# Editing a nanobody against a putative pterin-4-alpha-carbinolamine dehydratase

The target is a putative pterin-4-alpha-carbinolamine dehydratase from Phycisphaerae, or possibly one domain of it. The site is a largely helical surface where small nonpolar residues lie among charged ones. All structures and binding effects described here are computational predictions and may not hold in an experiment.

Target sequence: MANKLSSDEINTKMSRIPHWSRSGDLIERTFVFPDFIASMRFVNQISIEAERTQHHPDILVKYNKVTLGYSTHDAGGLTFKDFDGAIAADAACGI

Starting nanobody sequence: QVQLQESGGGLVQAGGSLRLSCAASGITYDNYFMAWYRQTPGKQRERIAIIFSNGIINYVDSVKGRFTISRDDAKNTMYLQMNSLIPEDTAVYYCNLYLFGTEGSEEFWGRGTQVTVSS

Predicted complex (target, then binder):
Amino acid sequence: MANKLSSDEINTKMSRIPHWSRSGDLIERTFVFPDFIASMRFVNQISIEAERTQHHPDILVKYNKVTLGYSTHDAGGLTFKDFDGAIAADAACGI
Amino acid sequence: QVQLQESGGGLVQAGGSLRLSCAASGITYDNYFMAWYRQTPGKQRERIAIIFSNGIINYVDSVKGRFTISRDDAKNTMYLQMNSLIPEDTAVYYCNLYLFGTEGSEEFWGRGTQVTVSS
């Protein structure tokens, strides 16, 4: 089980993912695509990566927009797995 | 310990091709990605191509159709085939490795290799 990150650790990790925002124990980003099919391709790739890492985001699809939210409820705060998820999502978005 | 070593950079005329290599040693996880970044003076480092250990590949629009990332698992080497080069491709190219560990993740960078495209 991943341990809750300190505020200093979170600040450092947030600098690696500058397009993401933090709200308490949640980090979020909305991705915008040309169309719905592109959105769903991204969601499918995220699902594959979430299964590989055993850490799953909240996924909200609104047509050509996908909002991902990572949190670690069992740890009572953000963990390295939330930031790994964000890093993998940014990498997958490279279209 | 993980080590990354880039090679294959140099000077090339516009329209030409180069192949960059990144030899990786010490990879002990099977869940990771490798990527190529590039940086021009005064700008932030840009990720241009990425390959996940499961074979998924992505490119930024500016290099799609011209650059091809690949990986030789037997040699633990990532490649970037760069075709139809333009002066705007001039940059230092960096190899990047991100390991998704069960107790924490690690990120590694190569020293970079210069690519210069003359008009």

Residues are numbered sequentially along each chain, not by an antibody scheme. In the starting model, the binder's CDR1 meets target Arg52 and Ile87, CDR2 spans Gln45 to Arg52 and Ala91 to Gly94, and CDR3 reaches Arg16, Asp84, Ile87 and Ala88. Every edit is made to the binder, on the running best, which is initially the starting design.

## F52Y, N58F and Y98F

In CDR2, Phe52 rests on target Glu49, Ala91 and Ala92, while Asn58 hydrogen-bonds to the Ala92 backbone and touches Gly94. In CDR3, Tyr98 hydrogen-bonds to target Asp84 and lies against Ile87. With F52Y, N58F and Y98F, predicted affinity falls far below that of the running best.

No reliable complex emerges. The edits add a hydroxyl to a partly nonpolar contact and remove two hydrogen-bonding groups, but their effects cannot be separated.

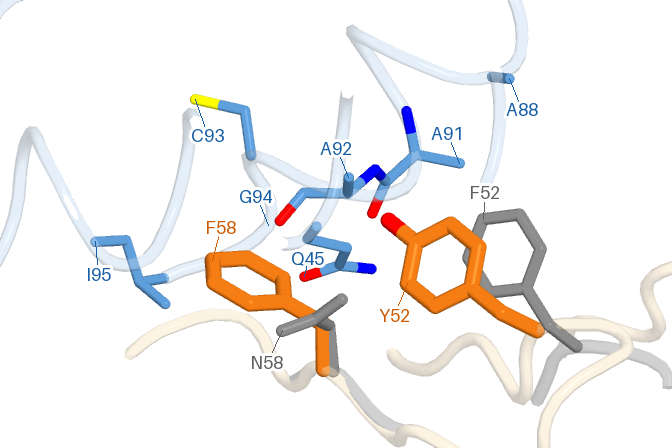
F52Y and N58F, laid onto the earlier design's pose, near target Gln45 and Ala91 to Ile95, with old side chains gray, new ones orange and target residues blue. These views use one predicted model apiece and draw its polar contacts as dashes; some don't hold up in repeat predictions, and the text doesn't count them.

## I56L, Y59N and S105R

Ile56 in CDR2 contacts target Gln45, Tyr59 grazes Gly94, and Ser105 in CDR3 hydrogen-bonds to Asp84. According to the prediction, I56L, Y59N and S105R together make the binder worse at holding the target.

Leu56 still meets Gln45, but neither Asn59 nor Arg105 finds a lasting partner. New CDR3 contacts with target Lys13, Phe80 and Asp84 do not compensate. Losing the serine's hydrogen bond is one plausible cost.

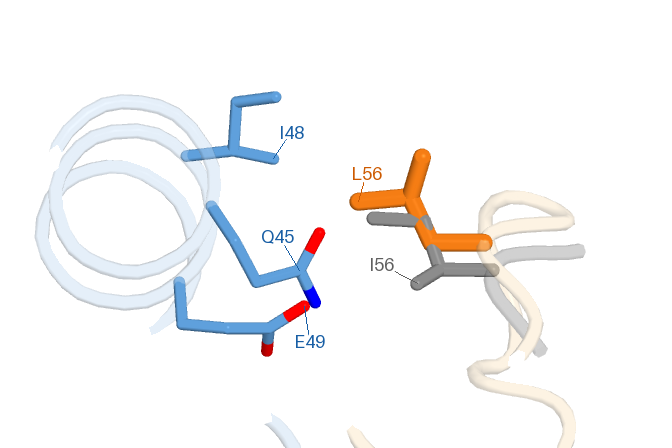
I56L beside target Gln45, Ile48 and Glu49.

## T102D

Thr102 in CDR3 only brushes target Phe80. In silico, the T102D variant's affinity is on par with the running best.

Asp102 skims Phe80 and Lys81 without forming a salt bridge, so it probably lies too far out for its charge to matter.

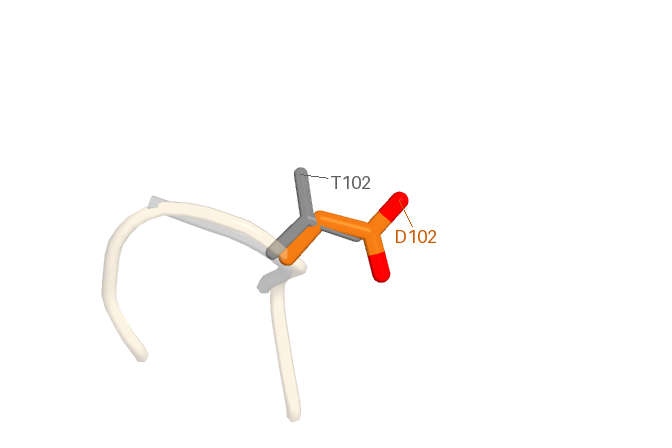
T102D, with no target residue close enough to be drawn.

## I56V

I56V removes one carbon from the side chain that lies against target Gln45. This variant matches the running best in predicted binding.

Val56 keeps the contact, suggesting that isoleucine's extra carbon contributes little.

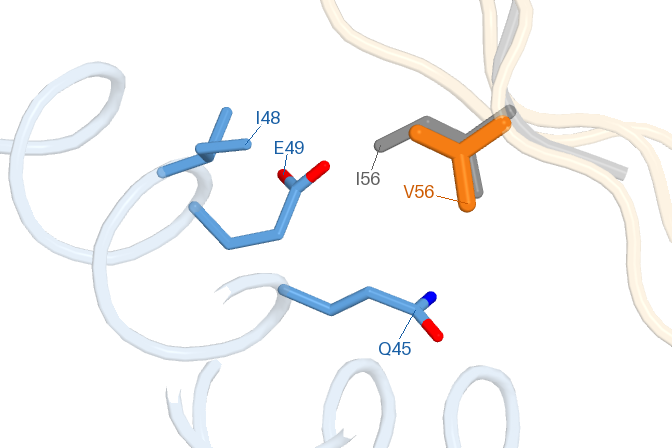
I56V beside target Gln45, Ile48 and Glu49.

## Y98R

Y98R puts a long, positively charged side chain in place of the tyrosine that contacts target Asp84 and Ile87. The computed effect is inconsequential, and the starting design remains the running best.

Arg98 lies against Ile87 but does not pair with Asp84. The binder's Ser105 gains a backbone hydrogen bond to Asp84 and Phe100 reaches Ile87, while CDR2 loses some packing on Glu49 and Arg52. The tyrosine's hydrogen bond appears replaceable.

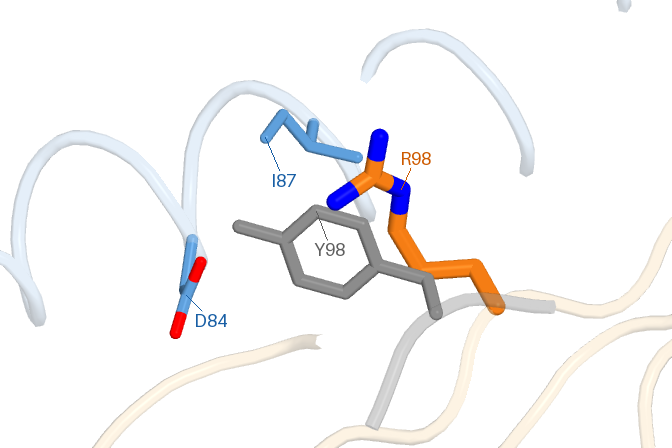
Y98R beside target Asp84 and Ile87.

## G104A

Gly104 in CDR3 makes only glancing contact with target Phe80. With G104A, predicted affinity matches that of the running best.

The alanine is just as marginal a contact. A methyl group seems to fit here without adding useful packing.

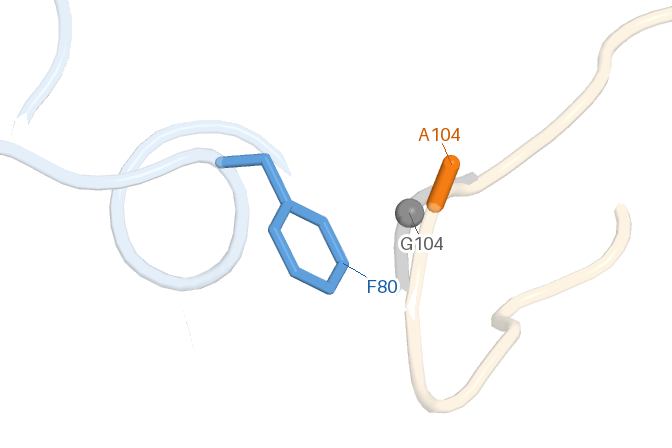
G104A beside target Phe80.

## N54Q, I56P and Y98W

Asn54 in CDR2 leans on target Arg52, Ile56 on Gln45, and Tyr98 on Asp84 and Ile87. According to the prediction, N54Q, I56P and Y98W make the binder better at holding the target, and this variant becomes the running best.

Gln54 and Pro56 keep their predecessors' partners. Trp98 gives up the Asp84 hydrogen bond but spans target Arg16 and Ile87, a setting that suits a broad aromatic ring. The binder's Phe100 gains Ile87 and its Ser105 backbone bonds to Asp84, while Ser53 loses its hydrogen bond to Arg52. Wider packing may explain the gain, though no single edit can be credited.

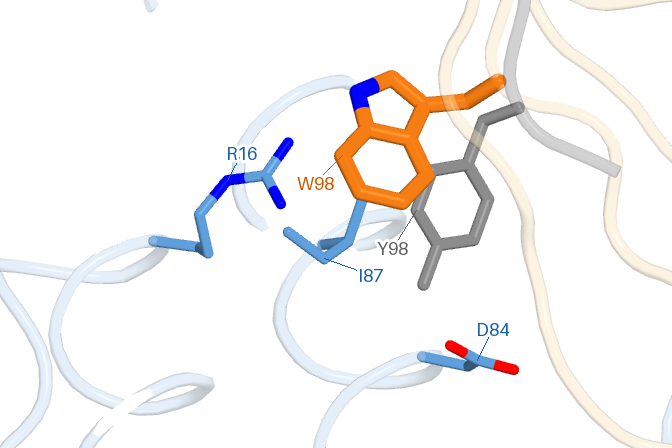
Y98W beside target Arg16, Asp84 and Ile87.

## F100L

Phe100 in CDR3 covers target Asp84, Ile87 and Ala88. In silico, the F100L variant's affinity declines sharply relative to the running best.

The binder no longer settles into a dependable pose. Leucine is also hydrophobic, so the size and flat face of the ring are probably what this stretch of helix needs.

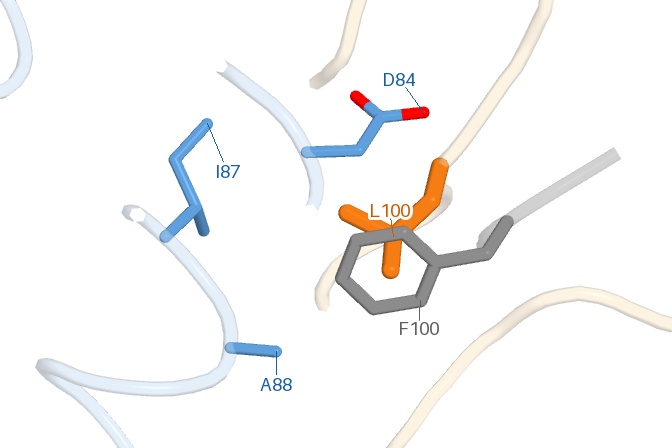
F100L beside target Asp84, Ile87 and Ala88.

## S53T, Q54L and G104F

Ser53 in CDR2 now barely reaches target Arg52, Gln54 rests against it, and Gly104 skirts Phe80 and Asp84. Carrying S53T, Q54L and G104F, the binder is predicted to underperform the running best by a wide margin.

Its placement on the target becomes uncertain. Greasier side chains beside the charged Arg52, or a bulky ring in place of glycine, could each be responsible.

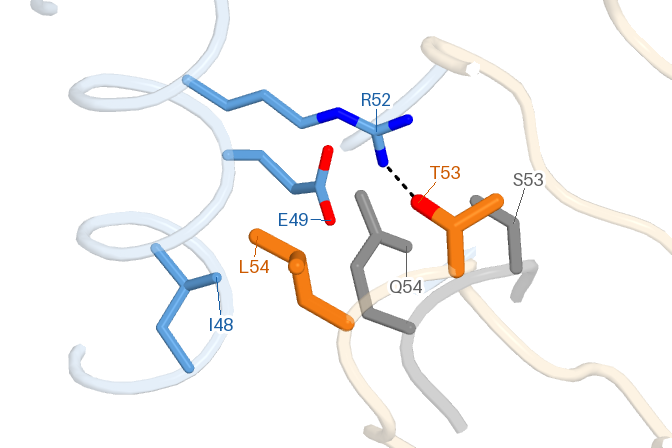
Q54L and S53T beside target Ile48, Glu49 and Arg52.

## N31D, S53L and E107R

Asn31 in CDR1 contacts target Arg52, Ser53 sits at the edge of that residue, and Glu107 in CDR3 forms a salt bridge with Arg16. The computed effect of N31D, S53L and E107R is strongly detrimental.

No trustworthy pose is found. Arg107 would turn an attraction to Arg16 into repulsion, and Asp31 would bring negative charge near target Glu49, but neither effect is isolated from that of Leu53.

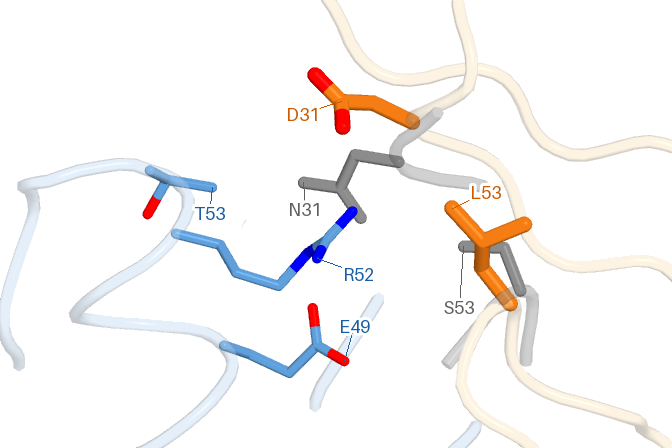
N31D and S53L, laid onto the earlier design's pose, near target Glu49, Arg52 and Thr53.

## Q54D, W98Y and T102E

Gln54 contacts target Arg52, Trp98 spans Arg16 and Ile87, and Thr102 lies at the fringe of Phe80. With Q54D, W98Y and T102E, predicted affinity is level with the running best, which is retained.

Asp54 forms a salt bridge with Arg52 but also approaches the like-charged Glu49, and the binder's Ser53 regains its bond to Arg52. Tyr98 recovers the Asp84 hydrogen bond and loses Arg16, while Glu102 stays peripheral. Gains and losses may cancel.

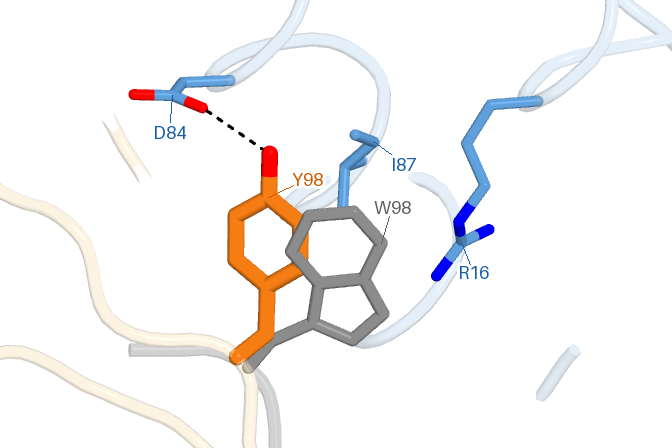
W98Y beside target Arg16, Asp84 and Ile87.

## Q54N

Q54N shortens the side chain lying against target Arg52, restoring the starting residue. According to the prediction, it makes the binder better at holding the target, and it is carried forward with Pro56 and Trp98.

Asn54 keeps the contact, and neighboring Ser53 again hydrogen-bonds to Arg52. The shorter amide probably leaves room for that bond. The earlier three-edit gain therefore seems to come from position 56, position 98 or both.

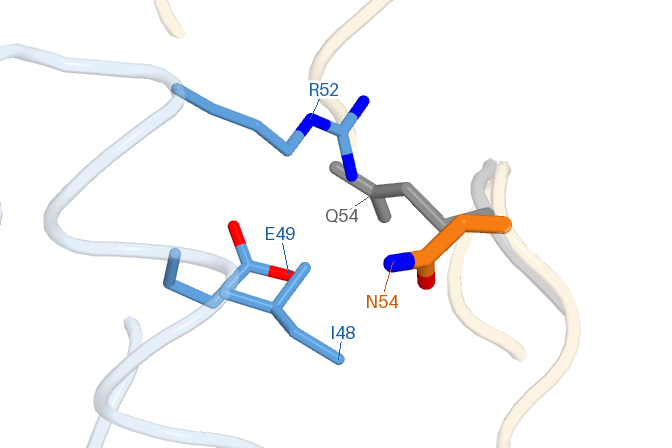
Q54N beside target Ile48, Glu49 and Arg52.

## S105Y

Ser105 hydrogen-bonds to target Asp84 through both its backbone and its side chain. In silico, the S105Y variant's affinity drops far below that of the running best.

Tyr105 lies against Asp84 and Ile87 but makes neither bond. The binder's Asp30 and Ser53 also lose their hydrogen bonds to Arg52, suggesting that the ring displaces the nanobody as well as removing a polar anchor.

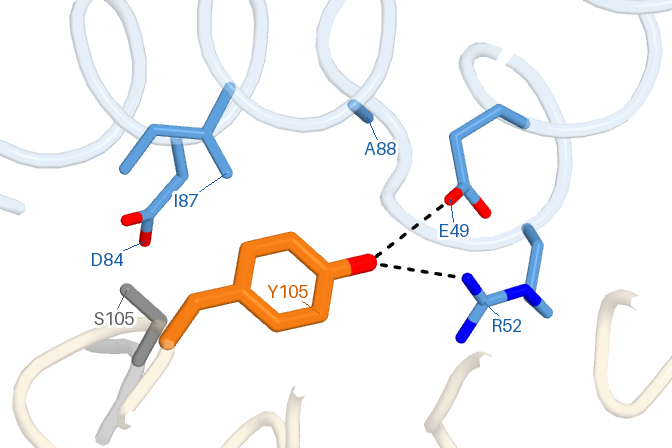
S105Y beside target Glu49, Arg52, Asp84, Ile87 and Ala88.

## Y59K

Tyr59 in CDR2 only just touches target Ile95. Carrying Y59K, the binder falls well short of the running best in predicted binding.

Lys59 has no stable target contact, and adjacent Asn58 loses its hold on Ala92 and Gly94. So light an original contact hardly explains the loss. Tyrosine may instead support the local fold, which would also fit the decline of the variant containing Y59N.

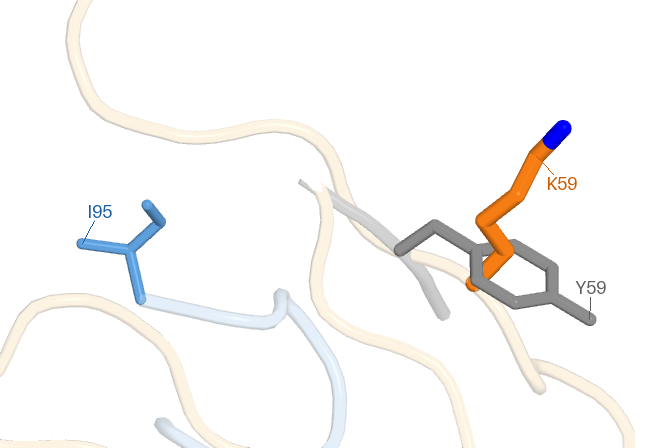
Y59K beside target Ile95.

## F52L, F100D and S105R

Phe52 covers target Ala91 and Ala92, Phe100 covers Asp84, Ile87 and Ala88, and Ser105 bonds to Asp84. The computed effect of F52L, F100D and S105R is severely detrimental.

Leu52 shifts to Ala91 and Ile95, and Asp100 leaves its helical patch, only grazing Arg52. Arg105 contacts Asp84 and Ile87 and forms a salt bridge with Glu49, but sits close to the positive Arg52, which loses its bonds to the binder's Asp30 and Ser53. The new polar contacts apparently cannot make up for these losses and the removal of two aromatic rings.

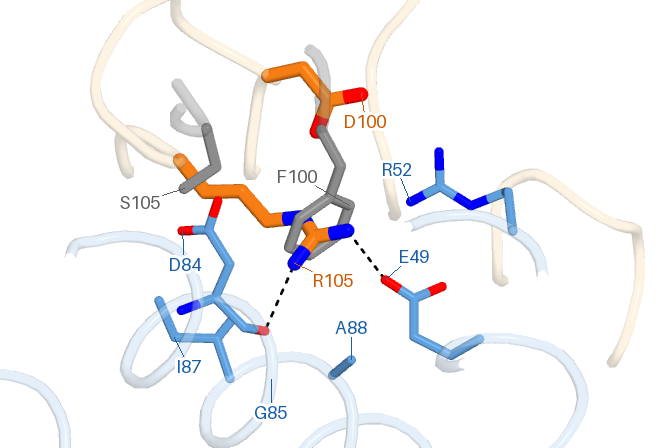
S105R and F100D beside target Glu49, Arg52, Asp84, Ile87 and Ala88.

## N58G

Asn58 hydrogen-bonds to the backbone of target Ala92 and touches Gly94. With N58G, predicted affinity is essentially unchanged, and the running best is retained.

Gly58 merely brushes Gly94 and Ile95. However, the binder's Phe52 gains Glu49 and Ile95, and its framework Arg47 bonds to the Ala91 backbone, which may compensate. The Asn58 bond seems dispensable, so its loss alone is unlikely to explain Y59K.

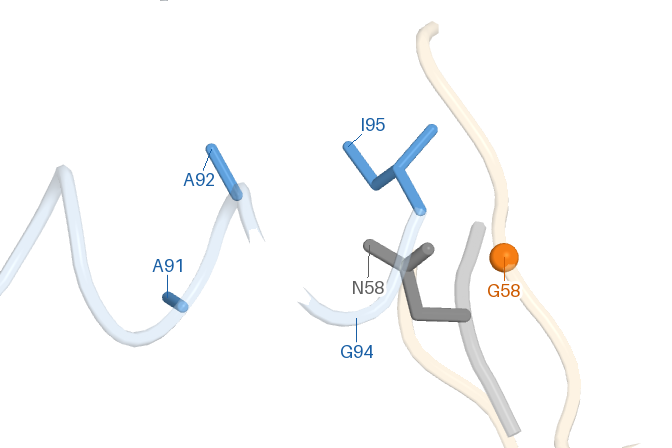
N58G beside target Ala91, Ala92, Gly94 and Ile95.

## G104L

Gly104 lies at the margin of target Phe80 and Asp84. According to the prediction, G104L makes the binder much worse at holding the target.

Leu104 gains no real packing on Phe80, and neighboring Ser105 loses its backbone bond to Asp84. Since alanine was tolerated earlier, bulk probably distorts the loop here, as it may also do in the variant containing G104F.

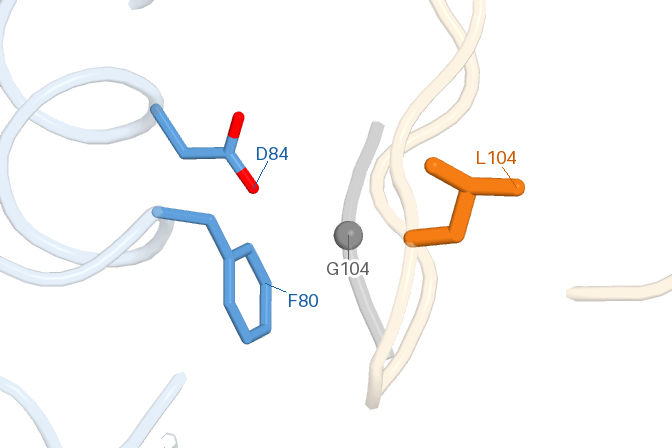
G104L beside target Phe80 and Asp84.

## P56F

Pro56 contacts only target Gln45. In silico, the P56F variant's affinity improves over the running best, and the edit is kept.

Phe56 reaches across Arg41, Gln45 and Ala92. The binder's Asp30 gains a salt bridge with Arg52, and Arg47 bonds to the backbones of Asp90 and Ile95. The ring likely fills space that isoleucine, leucine, valine and proline leave open.

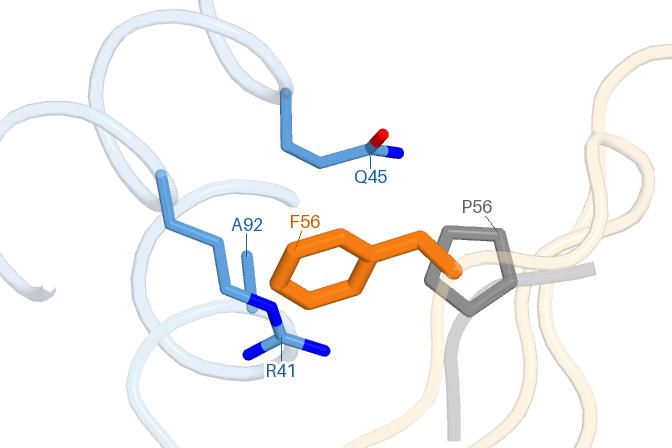
P56F beside target Arg41, Gln45 and Ala92.

## What the target wants from a binder

The P56F variant is the best design overall. It differs from the start only by I56F and Y98W, and is predicted to bind far better, with a confidently modelled interface.

Final nanobody sequence: QVQLQESGGGLVQAGGSLRLSCAASGITYDNYFMAWYRQTPGKQRERIAIIFSNGFINYVDSVKGRFTISRDDAKNTMYLQMNSLIPEDTAVYYCNLWLFGTEGSEEFWGRGTQVTVSS

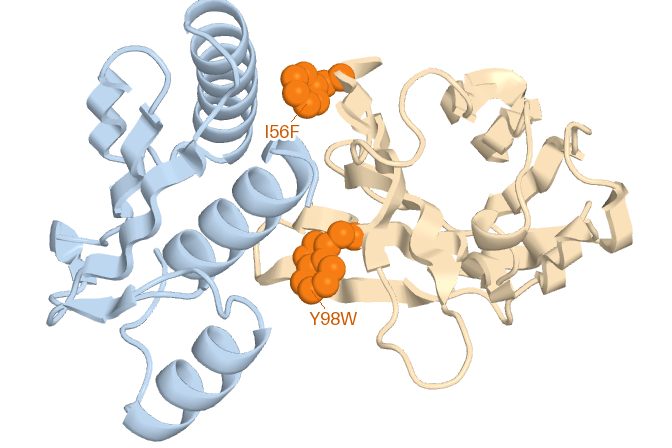
The whole final complex, with the target pale blue, the binder pale orange and side chains that differ from the start as orange spheres.

The predictions favor aromatic side chains laid across the target's helices. Binder Phe100 on Asp84, Ile87 and Ala88, and Phe56 on Arg41, Gln45 and Ala92, have the support of single edits. Trp98 on Arg16 and Ile87 belongs to the best design, though tyrosine and arginine are workable there. Phe33 and Phe52 complete the cover over Ala91, but neither was varied alone.

Around this core, the models favor compact polar residues: Ser105 for target Asp84, and Asp30, Asn31, Ser53 and Asn54 along the helix bearing Gln45, Glu49 and Arg52. Binder Glu107 pairs with Arg16, and Arg47 bonds to the backbone at the target's C-terminal end. Position 102 accepts an acidic residue, and position 58 tolerates glycine.

The predictions argue against bulk at binder positions 104 and 105, loss of the ring at 100, and replacement of Tyr59 despite its faint contact. Larger nonpolar residues at 53 and charge reversal at 107 also warrant caution, although they appear only in combinations.